The target is a lipocalin-like domain-containing protein from Flavobacterium. Its site is formed largely by loops, with adjoining helix and strand residues, and combines a stretch of leucine, proline, alanine and isoleucine with several acidic side chains.

Target sequence: MSCSESDDNSSGSNSQLVNEVKTLMASGNWRVSNYFDDVNETSNYQNFVFRFNPAVNSVSVTGGNITASGTFSVVDSASNDDSISLDADFNLNFSLPAPASLIELSDDWDILSYNNNEVNLIDVSGGNGGTDLLTFTRIP

The starting design is a helical minibinder of 78 residues: QSFYDSISPSSQRLLRKLAKQLGLPEDYFERQRGRRPDPEIYRRLIAYARRLLEIEPGSPEAADLRDIIRAAERVLAQ

The two are predicted to dock like this:
Amino acid sequence: MSCSESDDNSSGSNSQLVNEVKTLMASGNWRVSNYFDDVNETSNYQNFVFRFNPAVNSVSVTGGNITASGTFSVVDSASNDDSISLDADFNLNFSLPAPASLIELSDDWDILSYNNNEVNLIDVSGGNGGTDLLTFTRIP
Amino acid sequence: QSFYDSISPSSQRLLRKLAKQLGLPEDYFERQRGRRPDPEIYRRLIAYARRLLEIEPGSPEAADLRDIIRAAERVLAQ
């Protein structure tokens, strides 16, 4: 007979989704396979390899002679997110001394879809920012 | 012509990211139309953009960074 309050099992609406995306990103190496910011800028990222560590909310990037680090997190979007995206946010931030191209990827991205090898992200800005697309694809 | 409207669309997109890096709302500079500039914010923006050019002089973003710097310098010169 166990009468314990389940005070640590209260999951948000998207805790399973959040954990699944974290687990996905934590393994393997990733590249940008699509970056659209008014024009397709994917080629600016063709040499960068991304490694994510959700346990410490970090991302590391190598490419050519570049080594940079930043932060990432996957969090519950809460029920007030009415976009067509999934209910988890993929937050990415690079700051100095990271190069400008990596800083440009910094945003609170919405997750459109994912599978074992690909994560599709979208950012819809109000005003005249337009819609940005970002895809990470696992390197085999 | 306002600071924001004086730079190219690609520079405007980069500027939104730089605003966030400075701890400002992403639309901060767009909302400054018709308002007196805060010179310290423009000095911080210039310093940040120059640092990015120092780190990667051949950056694909270099033209946009220079566009932003020139426009911000014009604000400070007024």

All structures and outcomes here are computed rather than measured, with binding predicted from how a model rates each interface.

Mutating binder leucine 65 to lysine is predicted to impair binding severely. Leu65, in helix 4, only grazes target Ala100, yet with lysine there the model finds no reliable complex. So slight a contact does not explain the loss, although a charge here may disturb the binder's own packing.

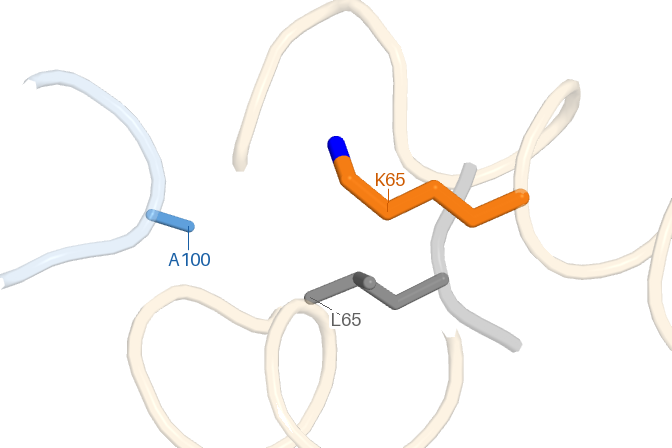
Leucine 65 to lysine beside target Ala100, with the old side chain in gray, the new one in orange and target residues in blue. These views use one predicted model apiece and draw its polar contacts as dashes; the text follows the consensus of the predictions, so the two can differ.

The variant with leucine 52 to phenylalanine ranks worse than the starting design, which remains the current lead. Binder Leu52, in helix 3, rests against target Leu96, Ala100 and Ile103, and the ring keeps these contacts while adding Pro99. Elsewhere, binder Glu61 gains a hydrogen bond to target Ser101, but binder Lys20 loses its salt bridge to target Asp107 and binder Glu56 leaves target Pro99. The larger side chain may fit only at its neighbours' expense.

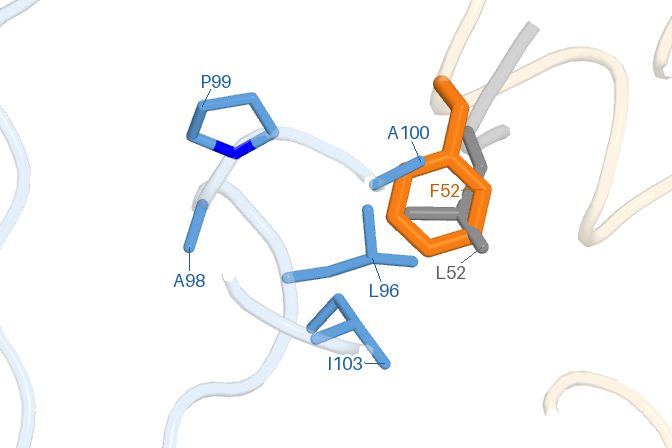
Leucine 52 to phenylalanine, with target Leu96, Pro99, Ala100 and Ile103.

Combining tyrosine 48 to arginine with leucine 52 to methionine scores far below the current lead. Both original binder residues lie against target Leu96 and Ile103, and Tyr48 also hydrogen bonds to the Leu96 backbone. The variant cannot be placed with confidence. A charge on this nonpolar patch is a plausible cause, but the two mutations are not separated.

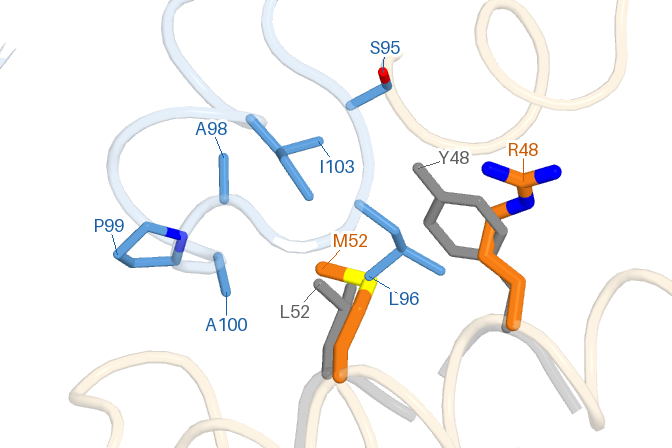
Tyrosine 48 to arginine and leucine 52 to methionine, with target Leu96, Ala100 and Ile103.

With arginine 13 to glutamine, predicted affinity is much lower. Binder Arg13, in helix 1, forms salt bridges with target Asp37 and Asp38 and a hydrogen bond to the Asp37 backbone. Glutamine can hydrogen bond but is neutral, and no dependable binding mode remains, suggesting that this acidic loop favors a positive partner.

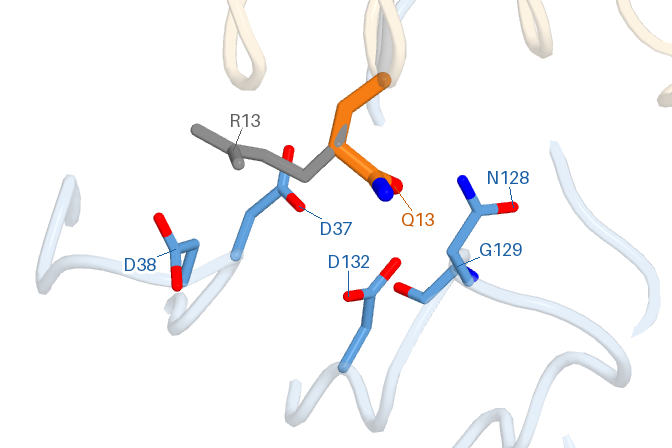
Arginine 13 to glutamine, overlaid on the earlier design's pose near target Asp37 and Asp38.

Changing tyrosine 48 to isoleucine leaves predicted affinity about the same, and the mutation is not kept. Binder Ile48 still touches target Leu96 but gives up the backbone hydrogen bond and the contact with target Ile103. Nonpolar contact with Leu96 therefore appears to be the main contribution of this position.

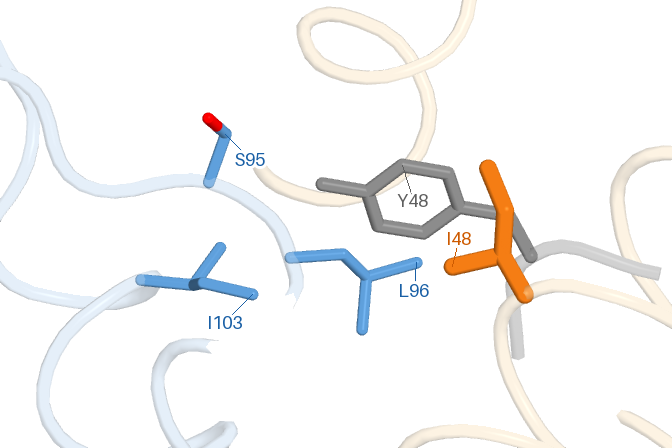
Tyrosine 48 to isoleucine, with target Ser95, Leu96 and Ile103.

Lysine 17 to histidine is predicted to improve binding, and this variant becomes the current lead. In helix 1, binder Lys17 lies against target Glu104, hydrogen bonds to the Ser106 backbone and pairs with Asp107. Histidine trades those polar links for a hydrogen bond to the Glu104 backbone while staying against that residue, which binder Glu61 now touches too. The shorter side chain may allow a closer fit that outweighs the lost salt bridge.

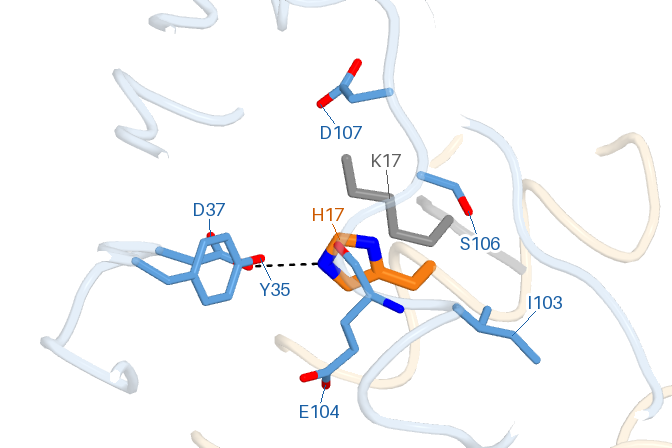
Lysine 17 to histidine, with target Glu104, Ser106 and Asp107.

Tyrosine 48 to arginine together with glutamate 56 to valine ranks far worse than the new lead. Binder Tyr48 covers target Leu96 and Ile103, and binder Glu56, in a loop, meets target Pro99, whereas the variant has no well-defined position on the target. Both variants containing Arg48 fare badly, which casts suspicion on that charge, though each carries a second mutation.

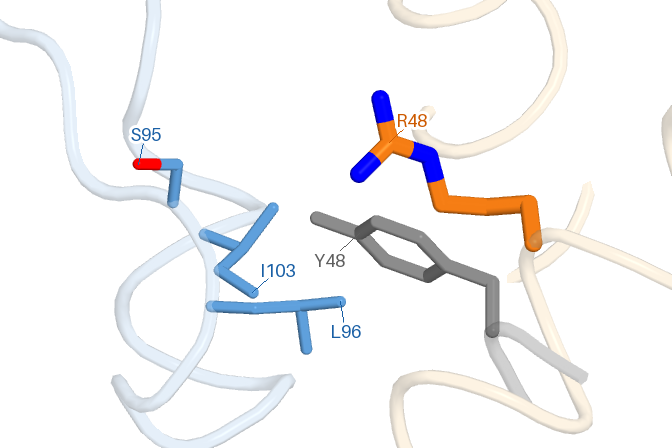
Tyrosine 48 to arginine, with target Ser95, Leu96 and Ile103.

Pairing histidine 17 to arginine with serine 59 to methionine lowers predicted affinity sharply. In the current lead, His17 hydrogen bonds to the backbone of target Glu104, and the binder's loop residue Ser59 just brushes target Ala100. The model cannot settle on a complex for the variant. Since lysine is tolerated at position 17, positive charge alone is an unlikely cause, and added bulk at either site may be responsible.

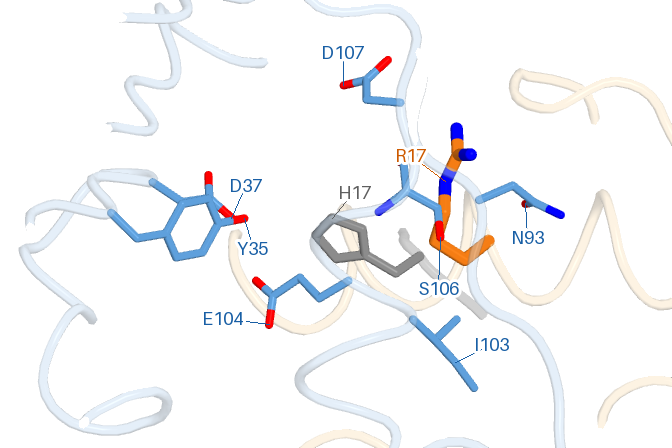
Histidine 17 to arginine, with target Asp37, Glu104 and Asp107.

Arginine 51 to phenylalanine scores far below the current lead. Binder Arg51, in helix 3, leans on target Leu96, and although a ring might seem a good partner for leucine, no convincing complex results. The contacts do not account for this. Arginine's flexible stem and water-compatible tip may suit the position better.

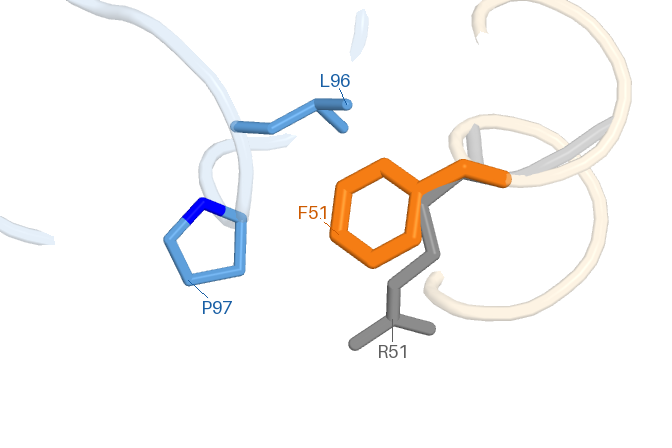
Arginine 51 to phenylalanine, overlaid on the earlier design's pose beside target Leu96 and Pro97.

A variant carrying leucine 52 to phenylalanine and serine 59 to glycine ranks about level with the current lead and does not replace it. Binder Phe52 again adds target Pro99 to its partners, while Gly59 makes no lasting contact. Binder Tyr48 loses target Ile103, and binder Glu61 loses a hydrogen bond to target Asn44. Glycine might help accommodate the ring, but His17 is also new since the earlier phenylalanine variant.

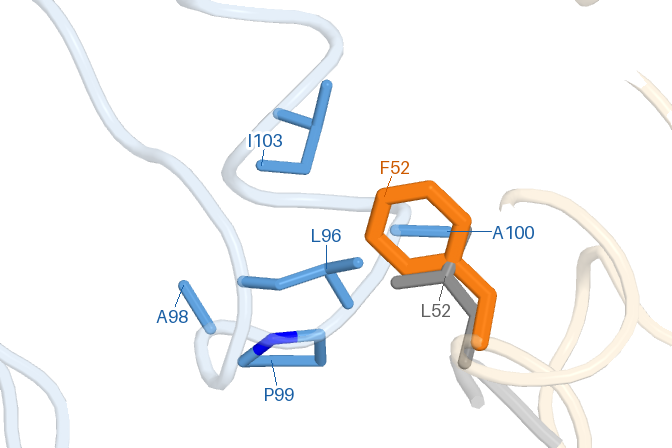
Leucine 52 to phenylalanine among target Leu96, Pro99, Ala100 and Ile103.

Predicted affinity is far lower for leucine 52 to arginine. Binder Leu52 nestles among target Leu96, Ala100 and Ile103, none of whose side chains can compensate a charge. The variant yields no trustworthy complex, consistent with the cost of stripping water from arginine in nonpolar surroundings.

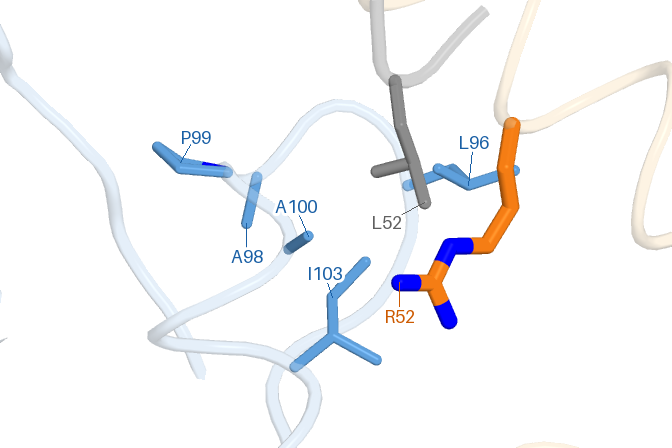
Leucine 52 to arginine, with target Leu96, Ala100 and Ile103.

Glutamate 61 to glutamine scores above the current lead and is carried forward with His17. Binder Glu61, in helix 4, hydrogen bonds to target Asn44 and touches Ala100, Ser101 and Glu104, which brings two negative charges close together. Gln61 stays against target Ala100 and Ser101 and now hydrogen bonds to Ser101 and Glu104. The likely benefit is that an amide of nearly the same size turns a repulsion into a hydrogen bond.

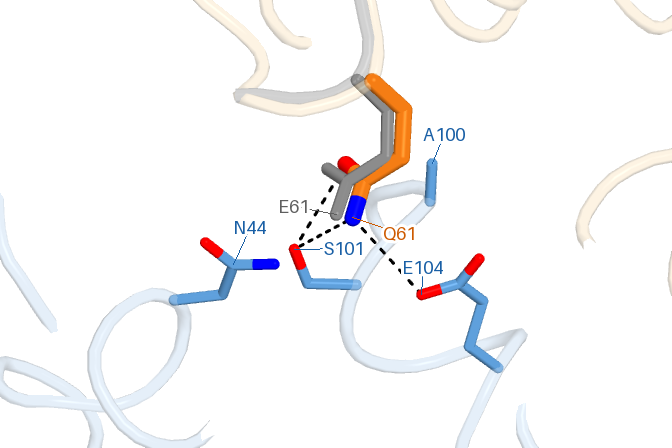
Glutamate 61 to glutamine, with target Asn44, Ala100, Ser101 and Glu104.

Arginine 13 to lysine with histidine 17 to tyrosine makes little difference to predicted binding, and neither is retained. Binder Lys13 keeps the arginine's contact with target Asp37 and adds a salt bridge to target Glu41. Binder Tyr17 lies against target Glu104, as histidine does, and hydrogen bonds to its backbone, while binder Gln61 loses its packing against target Ser101. Preserving a positive charge at 13 and a polar ring at 17 probably explains the tolerance.

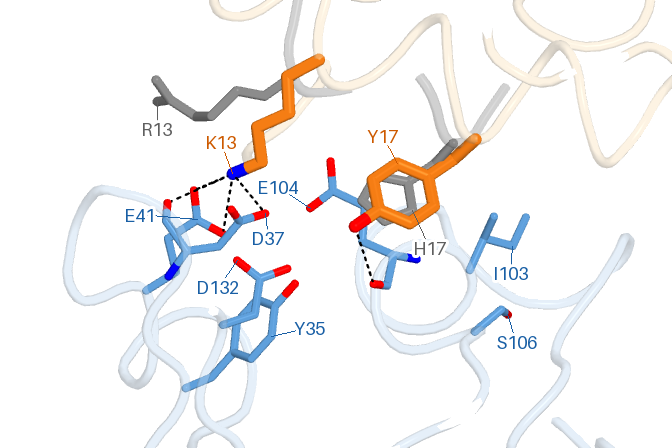
Arginine 13 to lysine and histidine 17 to tyrosine, with target Asp37, Glu41 and Glu104.

Together, arginine 51 to glutamate and leucine 52 to glutamate are predicted to impair binding greatly. Both binder positions contact target Leu96, with Leu52 also reaching Ala100 and Ile103, and the variant has no credible docked arrangement. The carboxylates would face a nonpolar patch within an already acidic site, although their separate effects are unknown.

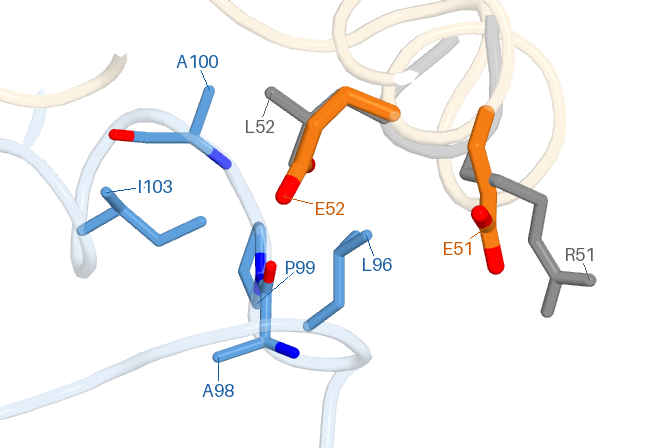
Arginine 51 to glutamate and leucine 52 to glutamate, with target Leu96, Ala100 and Ile103.

With tyrosine 48 to phenylalanine and serine 59 to alanine, predicted affinity is higher, and both mutations join the current lead. Binder Phe48 keeps target Leu96 and Ile103 but lacks the hydroxyl for the backbone hydrogen bond. Binder Ala59 has no persistent target contact, where serine skims Ala100. Elsewhere, binder His17 gains a hydrogen bond to target Asp37 and binder Ile55 reaches target Pro99, while binder Gln61 no longer packs against target Ser101. A subtle reseating of the binder may underlie the gain, which cannot be assigned to either mutation alone.

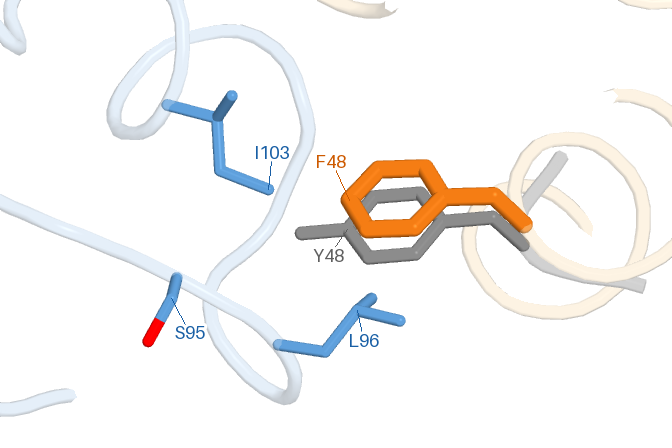
Tyrosine 48 to phenylalanine, with target Ser95, Leu96 and Ile103.

Glutamate 56 to methionine ranks far worse than the current lead. There, the binder's loop residue Glu56 touches target Ile66, but with methionine the placement of the binder becomes uncertain. That contact offers no clear explanation, and the glutamate may instead matter to the shape or solvation of its loop.

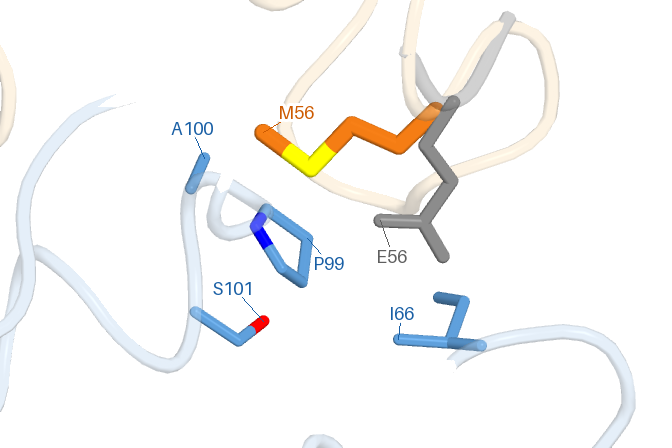
Glutamate 56 to methionine, overlaid on the earlier design's pose near target Ile66 and Pro99.

The best design overall carries lysine 17 to histidine, tyrosine 48 to phenylalanine, serine 59 to alanine and glutamate 61 to glutamine. It ranks far better than the starting design, and its interface is predicted with confidence.

Final sequence: QSFYDSISPSSQRLLRHLAKQLGLPEDYFERQRGRRPDPEIYRRLIAFARRLLEIEPGAPQAADLRDIIRAAERVLAQ

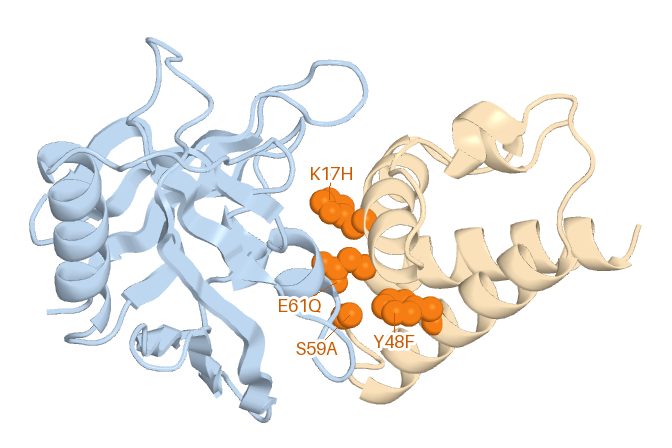
The final complex, with the target in pale blue, the binder in pale orange and side chains that differ from the start as orange spheres.

The predictions favor a binder whose helix 3 lays nonpolar side chains over target Leu96, Pro97, Pro99, Ala100 and Ile103. On the binder, this means leucine at 52, where phenylalanine brings no gain, and a hydrophobic residue at 48, which needs no hydroxyl, with Ile55 alongside. Around this patch, the target's acidic residues are best met by arginine or lysine at binder position 13, a ring capable of hydrogen bonding at 17 and a neutral amide at 61, while binder Lys20 pairs with target Asp107. Small residues are accommodated at binder position 59.

The predictions argue against removing the binder's positive charge at 13, placing a negative charge beside target Glu104, or introducing charge at binder positions 52, 65 and probably 48. Added hydrophobicity is not favored everywhere, since phenylalanine at 51 and methionine at 56 each sharply lower predicted affinity, so binder Arg51 and Glu56 are best retained.